# Designing a nanobody against a Bacteroidota peptidase

A tyrosine on one of the target's helices stood at the centre of this site, with residues from two nanobody loops gathered around it. The target was a peptidase from Bacteroidota. Every complex described here was modelled, and every outcome was a prediction from those models rather than a measurement.

Target sequence: MYNATRRNRNIGTENQGFSQNNKLKISTPNGTLKSFYERIGKHEKESKIINGHEFLFIIEELRENCYHSCSVSDLEKIIENIPKEDYGDLKFIVLRQPKRKEEIISPVWGRLVYSFEYENEYFSAIILDSIDLNKKLIWSKKQSIEDQKEFERLKGDGHIFTQNKRSFISQLNLEPSRNTQLYRTLLHEFGHYVHYLEVVERPFESDEDYEAKEIRDDYYSALSKVEKETFAHQYADRLKKKLTEEKIIPFNSL

Starting nanobody: QVQLQESGGGLVQPGGSLRLSCAASGSISGMSFMGWYRQDPGKGRELVALISSLGPTAYAGSVKGRFTISRDNAKNTVYLEMSSLKPEDTAVYYCNAGKFYPFRPSEEFWGQGTQVTVSS

The two are predicted to dock like this:
Amino acid sequence: MYNATRRNRNIGTENQGFSQNNKLKISTPNGTLKSFYERIGKHEKESKIINGHEFLFIIEELRENCYHSCSVSDLEKIIENIPKEDYGDLKFIVLRQPKRKEEIISPVWGRLVYSFEYENEYFSAIILDSIDLNKKLIWSKKQSIEDQKEFERLKGDGHIFTQNKRSFISQLNLEPSRNTQLYRTLLHEFGHYVHYLEVVERPFESDEDYEAKEIRDDYYSALSKVEKETFAHQYADRLKKKLTEEKIIPFNSL
Amino acid sequence: QVQLQESGGGLVQPGGSLRLSCAASGSISGMSFMGWYRQDPGKGRELVALISSLGPTAYAGSVKGRFTISRDNAKNTVYLEMSSLKPEDTAVYYCNAGKFYPFRPSEEFWGQGTQVTVSS
Repeated sequence: MYNATRRNRNIGTENQGFSQNNKLKISTPNGTLKSFYERIGKHEKESKIINGHEFLFIIEELRENCYHSCSVSDLEKIIENIPKEDYGDLKFIVLRQPKRKEEIISPVWGRLVYSFEYENEYFSAIILDSIDLNKKLIWSKKQSIEDQKEFERLKGDGHIFTQNKRSFISQLNLEPSRNTQLYRTLLHEFGHYVHYLEVVERPFESDEDYEAKEIRDDYYSALSKVEKETFAHQYADRLKKKLTEEKIIPFNSL
Repeated sequence: QVQLQESGGGLVQPGGSLRLSCAASGSISGMSFMGWYRQDPGKGRELVALISSLGPTAYAGSVKGRFTISRDNAKNTVYLEMSSLKPEDTAVYYCNAGKFYPFRPSEEFWGQGTQVTVSS
């Protein structure tokens, strides 16, 4: 079952200074935390230069009844309208086909990973999961304030919910999923990345020593989920509003 | 506009304790962070400790276990409890506060500093 309340909050792994996986950790046999997103399967790679910055797009091979909700061209159109200073060192955008176990443990729209391993090197990456049309969104009626906000956002994306005694239920469809991933999730994950840049890589730190960056990284890692999600939502909401007012979004699949 | 005023510095023996206070003229509840820096004459400014609006903290390695940062939003005040003080802790201590914004430069505010001297 695809659980929308577990929308991606992974900012990285604890081995790389961050970990967020719907309050579940992905562990290894030796107790070292490793992201299973480091184990990508068969894929295509496309390079795009956007505002002078190289992004590498990884497009994983899909399983039957699974689809990527948006194309590289769709993503490029959004990213070119993100301020260039917000790119930092972000390199990879991954259209991922989650493995079956991953879908059970951590069903998410997308996530930010700070230590995405590719060809024995580590990079920051935004990951967008494929949409499995055989799955449903299941949303608990017991909702925190933040759950209520996200439920309303999902309805605003075009997801249509029915209900039973305990839950709201929606069939996954490509157009509402595209609206969620392209116009909200992507921006939200950029918001997490920008939050990290502002805290750790601040413009005024040129006169600070090397230890100051370590302290700021420790501080960022210690921030509560509420603080990190608040910043990311503020970033995404403001940018989505701007792009909507400028009539850049919505747009048909490219 | 927020104004910050430090107090509580002074002369102390090695192994002693001090409590620094930083009173804000405006509300600190909207600040993303507050913190303490210190600076010796002729040296660069050193980040000592940070505290977020919701309480999470971070410390320089040289002060972990000896210094504690805390905040009292009702009093618009941030504290630095310093214990087991060493001569190396001698510096001017500056209070700092700021806010991180998604789409514009971060804001920072600084106090004027309070001297801490640790000597025999």

Numbering runs sequentially along each chain, not by an antibody scheme. That tyrosine, Tyr219, met the binder's CDR1 and CDR2 loops, while CDR3 reached the target's Glu198, Val199 and the helix from Phe231 to Leu239. Each candidate carried swaps in the incumbent, the best binder so far. Swapped residues always belong to the binder, and their contact partners to the target.

Candidate 1. We began with P56G, A58M and Y59I in CDR2. Pro56 had rested on Ala222 and Leu223, Ala58 on Asp218 and Tyr219, and Tyr59 had grazed Ile215. Relative to the incumbent, the swaps were predicted to disfavor complex formation strongly. No reliable binding arrangement emerged. Glycine may have loosened the loop, or methionine crowded the helix.

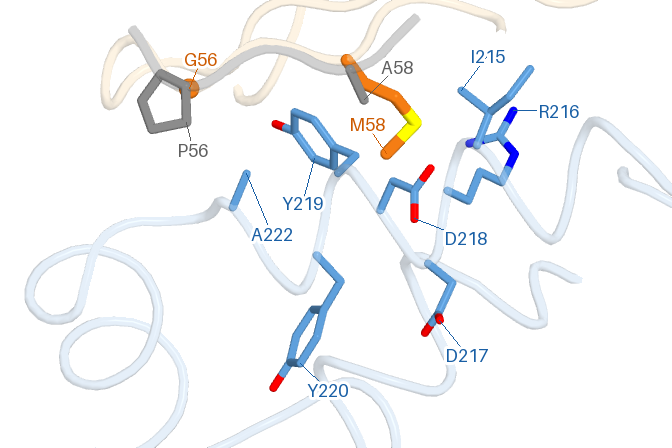
A58M and P56G overlaid on the earlier pose near target Asp218, Tyr219 and Ala222, with old side chains gray, new ones orange and target residues blue. These views use one predicted model apiece and draw its polar contacts as dashes; some don't hold up in repeat predictions, and the text doesn't count them.

Candidate 2. S32R replaced a CDR1 serine whose backbone hydrogen-bonded to Tyr219. The predicted affinity trailed the incumbent's by a wide margin, and the binder could not be placed with confidence. Arginine offers the same backbone, so its bulk or charge was the likelier problem.

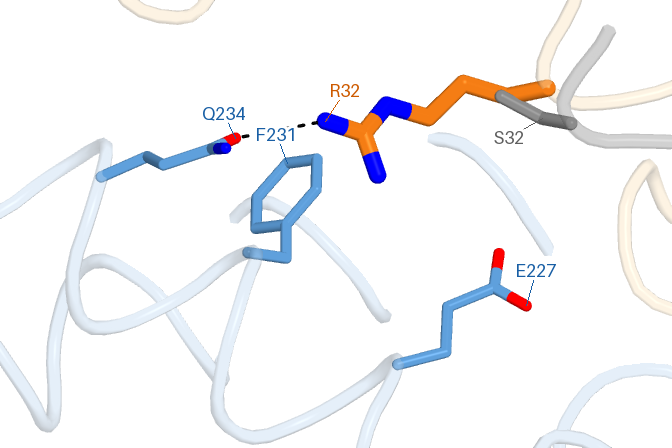
S32R with target Glu227, Phe231 and Gln234.

Candidate 3. Next came F33L, A58L, F103W and E108D. Phe33 in CDR1 had touched Tyr219, as had Ala58. In CDR3, Phe103 had nestled among Pro83, Tyr235, Arg238 and Leu239, and Glu108 had brushed Phe204. In the prediction, this binder greatly underperformed the incumbent. With no dependable structure, no single swap could be blamed.

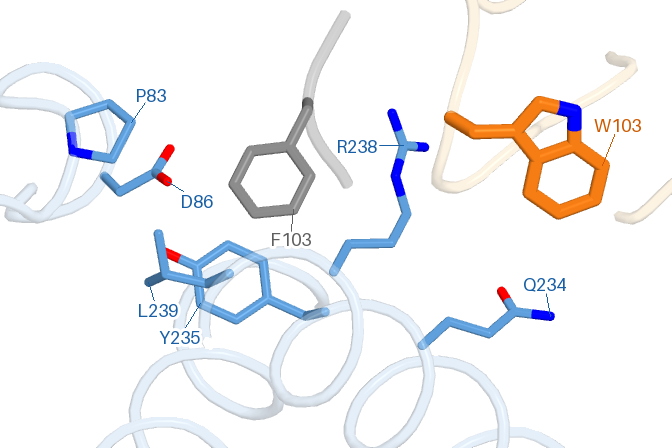
F103W overlaid on the earlier pose among target Pro83, Tyr235, Arg238 and Leu239.

Candidate 4. I51L in CDR2 joined Y101F, F103I and S106T in CDR3. Ile51 had skimmed Tyr219 and Tyr101 had skimmed Phe231, while Phe103 occupied its pocket and Ser106 hydrogen-bonded to Glu198. Once these swaps were introduced, the nanobody became a far weaker predicted binder. It found no settled position, leaving no contacts to explain why such mild substitutions together cost so much.

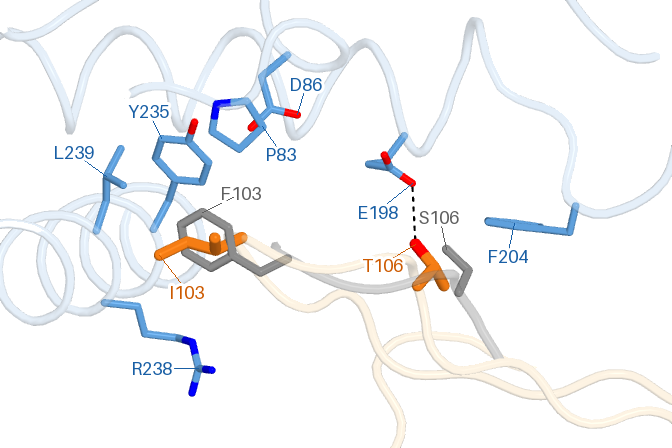
F103I and S106T with target Pro83, Glu198, Tyr235 and Leu239.

Candidate 5. Here the swaps were I51F, L54F, F100Y and Y101H. Ile51 and Tyr101 had been marginal contacts, but Leu54 in CDR2 had leaned on Val226 and Glu227, and Phe100 in CDR3 on Glu198 and Val199. As modelled, the combination appeared to impair binding severely. No trustworthy complex resulted, perhaps because three side chains grew at once.

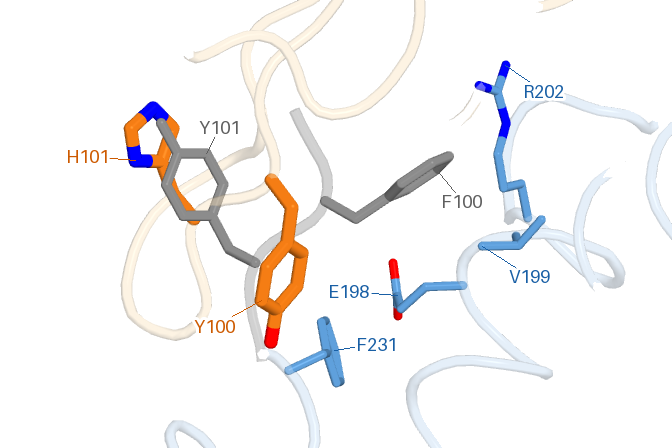
F100Y and Y101H overlaid on the earlier pose near target Glu198, Val199 and Phe231.

Candidate 6. F103L alone changed the ring lying among Pro83, Tyr235, Arg238 and Leu239. The modelled complex was likely tighter than the incumbent's, and the swap was carried forward. Leucine kept the same partners. Elsewhere, the binder's Leu54 gained a backbone hydrogen bond to Glu227, and its Arg104 approached the like-charged Arg238. A smaller, still hydrophobic side chain probably seated more comfortably in this pocket.

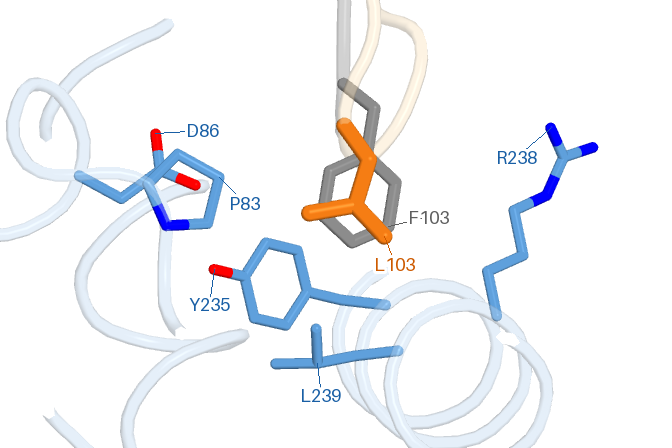
F103L with target Pro83, Tyr235, Arg238 and Leu239.

Candidate 7. L50Y changed a CDR2 leucine pressed against Tyr219. Relative to the incumbent, it seemed in the model to disfavor complex formation greatly. The binder adopted a different pose, with Tyr50 against Gln171 and Asn173 and hydrogen-bonded to the latter. Presumably the original interface had no room for the ring, and a new hydrogen bond elsewhere was poor compensation.

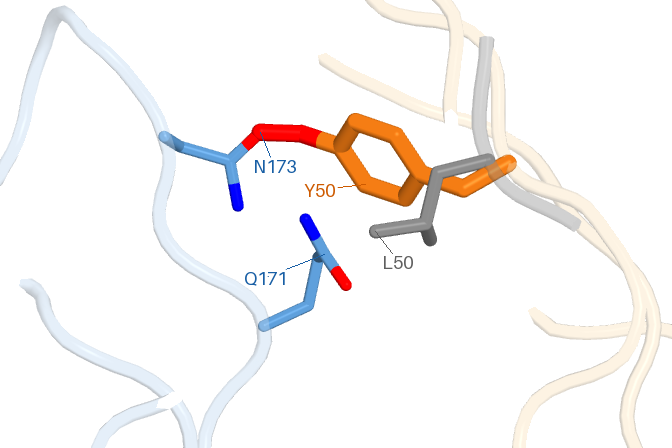
L50Y with target Gln171 and Asn173, the old binder overlaid on the new pose.

Candidate 8. S53R, L54Y and F100L came together. Ser53 in CDR2 and the Leu54 backbone had hydrogen-bonded to Glu227, Leu54 had also touched Val226, and Phe100 had covered Glu198, Val199 and Phe231. The computed affinity roughly equalled that of the incumbent, which stayed. Arg53 found no lasting partner, Tyr54 touched only Glu227, Leu100 touched only Glu198, and the binder's Phe33 left Tyr219. The contacts did not explain why these losses were tolerated.

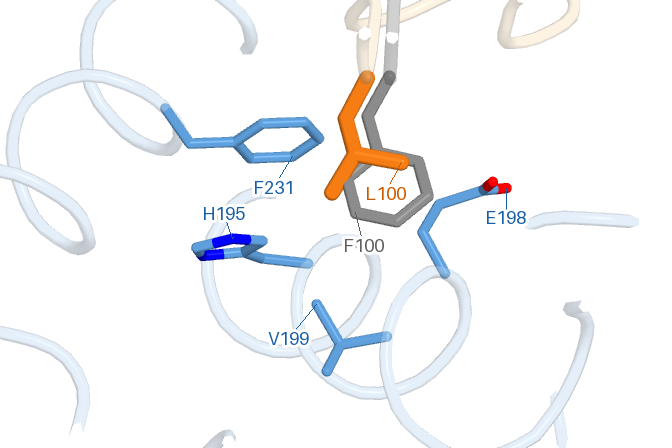
F100L with target His195, Glu198, Val199 and Phe231.

Candidate 9. S53R returned with A58W and S106K. The serines had hydrogen-bonded to Glu227 and Glu198 respectively, and Ala58 had sat against Tyr219. This binder was predicted to underperform the incumbent badly, and it had no convincing placement. Since Arg53 had been tolerated in other company, suspicion fell on the bulky tryptophan or the long lysine.

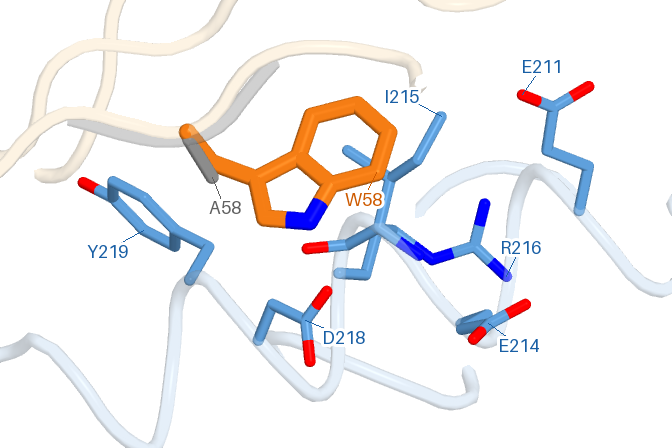
A58W overlaid on the earlier pose near target Ile215, Asp218 and Tyr219.

Candidate 10. F100V removed the ring spanning Glu198, Val199 and Phe231. With it introduced, the nanobody became neither a tighter nor a weaker predicted binder, and the swap was not kept. Valine still reached Glu198 and Phe231, though the binder's Leu54 lost its backbone bond to Glu227. Apparently position 100 did not require an aromatic ring.

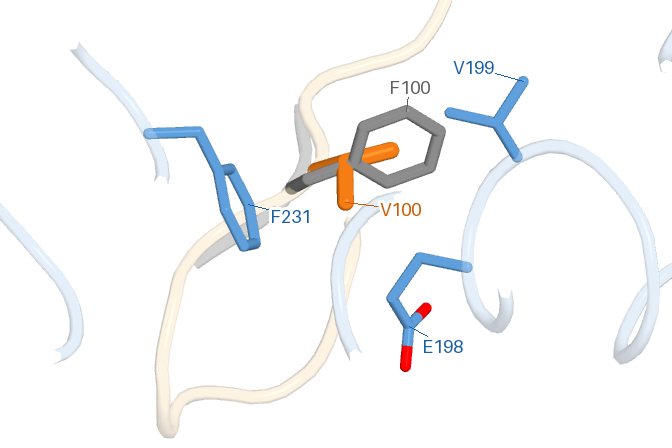
F100V with target Glu198, Val199 and Phe231.

Candidate 11. L103Y replaced the leucine held by Pro83, Tyr235, Arg238 and Leu239. Modelled alone, it appeared to impair binding drastically, and no well-defined complex formed. Even phenylalanine had been accommodated here, so the added hydroxyl may have been too long or too polar for the pocket.

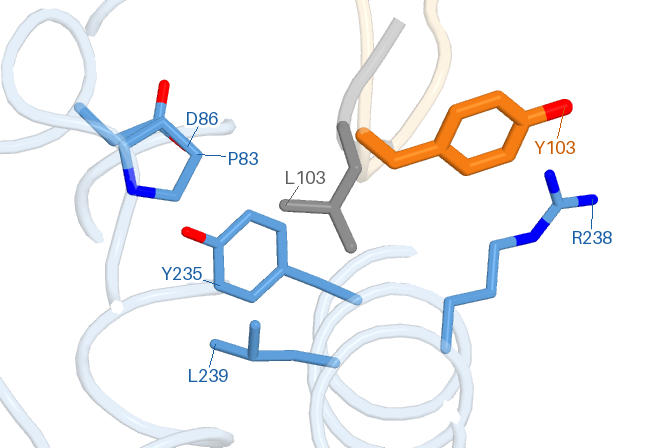
L103Y overlaid on the earlier pose among target Pro83, Asp86, Tyr235 and Leu239.

Candidate 12. P56A accompanied G98V, R104K and E108Y in CDR3. Pro56 had touched Ala222 and Leu223, Arg104 had sat near Arg238, and Gly98 and Glu108 had no consistent partners. The predicted complex was likely tighter than the incumbent's, so all four swaps were kept. Ala56 retained proline's contacts and Tyr108 reached Pro203, while Val98 and Lys104 held no steady contact. The binder's Leu50 gained Arg216 and its Phe100 gained His195, although its Pro102 lost Phe231. New packing or eased charge repulsion may have helped, but no swap was tested alone.

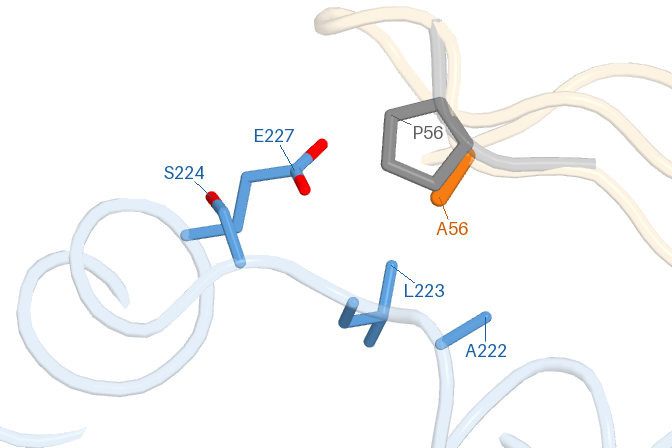
P56A with target Ala222, Leu223, Ser224 and Glu227.

Candidate 13. We moved to S32D, S53T, L103W and S106H. Ser32 had grazed Tyr219, Ser53 and Ser106 had bonded to Glu227 and Glu198, and Leu103 had filled its pocket. Relative to the incumbent, the set was predicted to disfavor complex formation. Asp32 made a backbone bond to Tyr219, Thr53 kept only its backbone bond to Glu227, and His106 still bonded to Glu198. Trp103 touched Arg238 alone, suggesting that it could not fit inside the pocket.

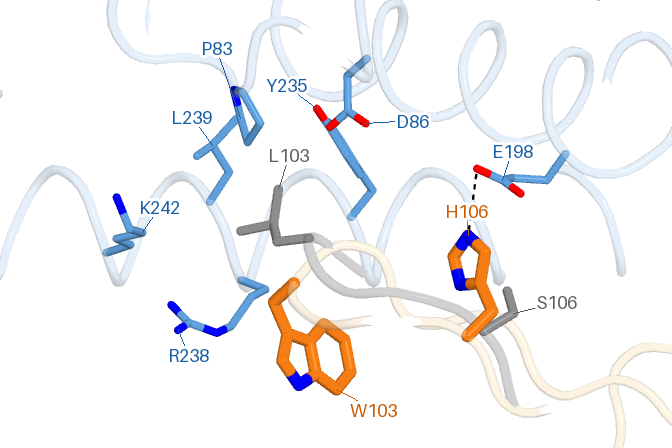
L103W and S106H with target Glu198, Tyr235, Arg238 and Leu239.

Candidate 14. L54H, F100V and L103Q altered three hydrophobic contacts: Leu54 on Val226 and Glu227, Phe100 on His195, Glu198, Val199 and Phe231, and Leu103 in the pocket. The expected affinity fell far behind the incumbent's. His54 hydrogen-bonded to Glu227 but lost Val226, Val100 kept Glu198 and Phe231, and Gln103 lost Pro83. As F100V alone had been neutral earlier, the polar replacements for leucine were the likelier cause.

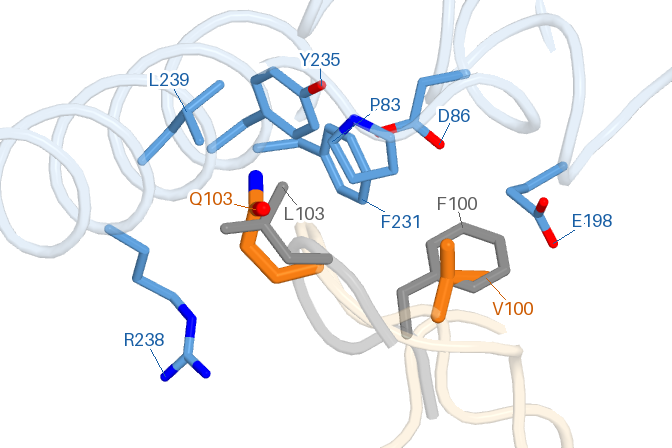
L103Q and F100V with target Pro83, Glu198, Phe231 and Tyr235.

Candidate 15. L50Y, L54Y and A58F put three rings into CDR2. Leu50 had met Arg216 and Tyr219, Leu54 had met Val226 and Glu227, and Ala58 had met Asp218 and Tyr219. Computationally, this binder fared far worse than the incumbent, and its position was unresolved. Crowding against the Tyr219 helix would fit the earlier enlargements at positions 50 and 58.

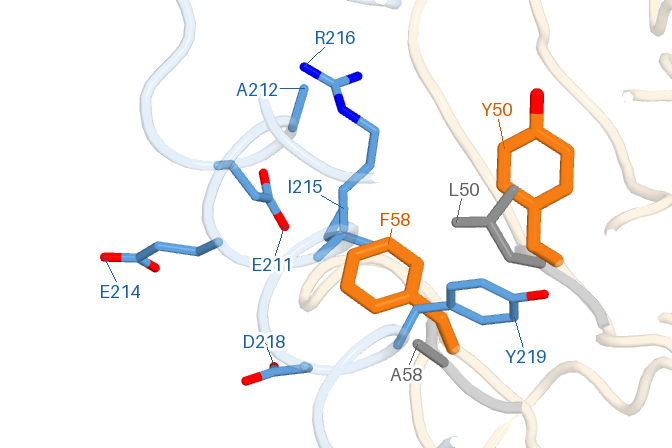
A58F and L50Y overlaid on the earlier pose near target Ile215, Arg216, Asp218 and Tyr219.

Candidate 16. F33I, S53P and S106T changed a ring resting on Tyr219 and the serines bonded to Glu227 and Glu198. Once they were introduced, the nanobody became a tighter predicted binder and the new incumbent. Ile33 touched Val199 and Phe204 as well as Tyr219, Thr106 kept the Glu198 bond, and Pro53 merely brushed Glu227. The binder's Leu50 and Val98 also reached Phe204. Broader hydrophobic packing plausibly outweighed the lost hydrogen bonds, though credit belonged to the set.

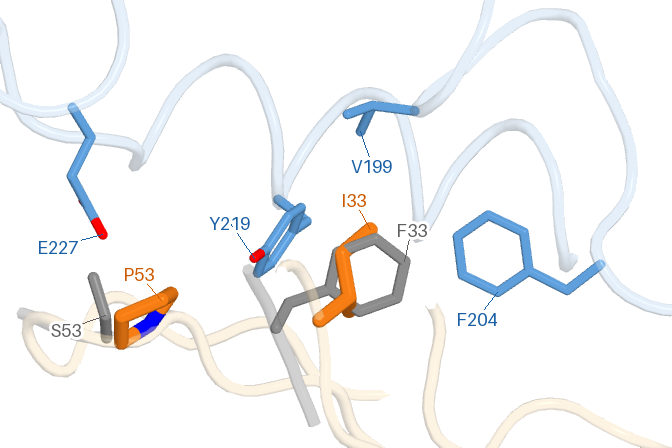
F33I and S53P with target Val199, Phe204, Tyr219 and Glu227.

Candidate 17. K104G removed a CDR3 lysine that now lay near the like-charged Arg238. As modelled, it appeared to leave binding essentially unaffected, so lysine stayed. Glycine made no lasting contact, suggesting that any repulsion had cost little.

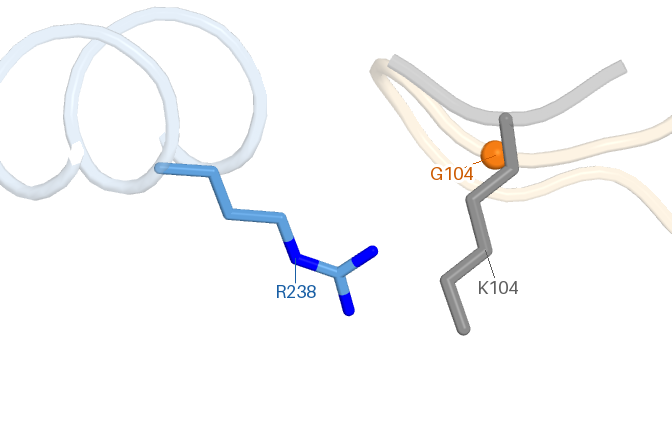
K104G with target Arg238.

The best design overall was candidate 16, carrying F33I, S53P, P56A, G98V, F103L, R104K, S106T and E108Y. It was predicted to bind far better than the starting nanobody, through a confidently modelled interface.

Final sequence: QVQLQESGGGLVQPGGSLRLSCAASGSISGMSIMGWYRQDPGKGRELVALISPLGATAYAGSVKGRFTISRDNAKNTVYLEMSSLKPEDTAVYYCNAVKFYPLKPTEYFWGQGTQVTVSS

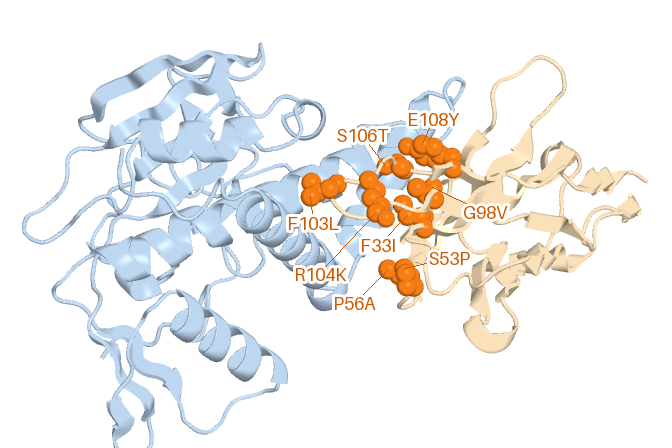
The whole final complex, with the target pale blue, the binder pale orange and side chains that differ from the start as orange spheres.

So what did this target want? The predictions favored compact hydrophobic side chains around its Tyr219 and Phe204, supplied by the binder's Ile33, Leu50 and Val98, with Tyr108 alongside and alanines at 56 and 58. They favored leucine at binder position 103, the only gain traced to a single swap, in the pocket formed by the target's Pro83, Tyr235, Arg238 and Leu239. Small hydroxyl side chains, the binder's Ser52 and Thr106, hydrogen-bonded to Glu227 and Glu198, and its framework Tyr37 to Glu208. Binder positions 100 and 104 tolerated smaller residues.

The predictions argued against arginine at binder position 32 and tyrosine at 50 or 103. Less certainly, because those swaps came in groups, they also discouraged enlarging Ala58 or putting tryptophan, isoleucine or glutamine at 103.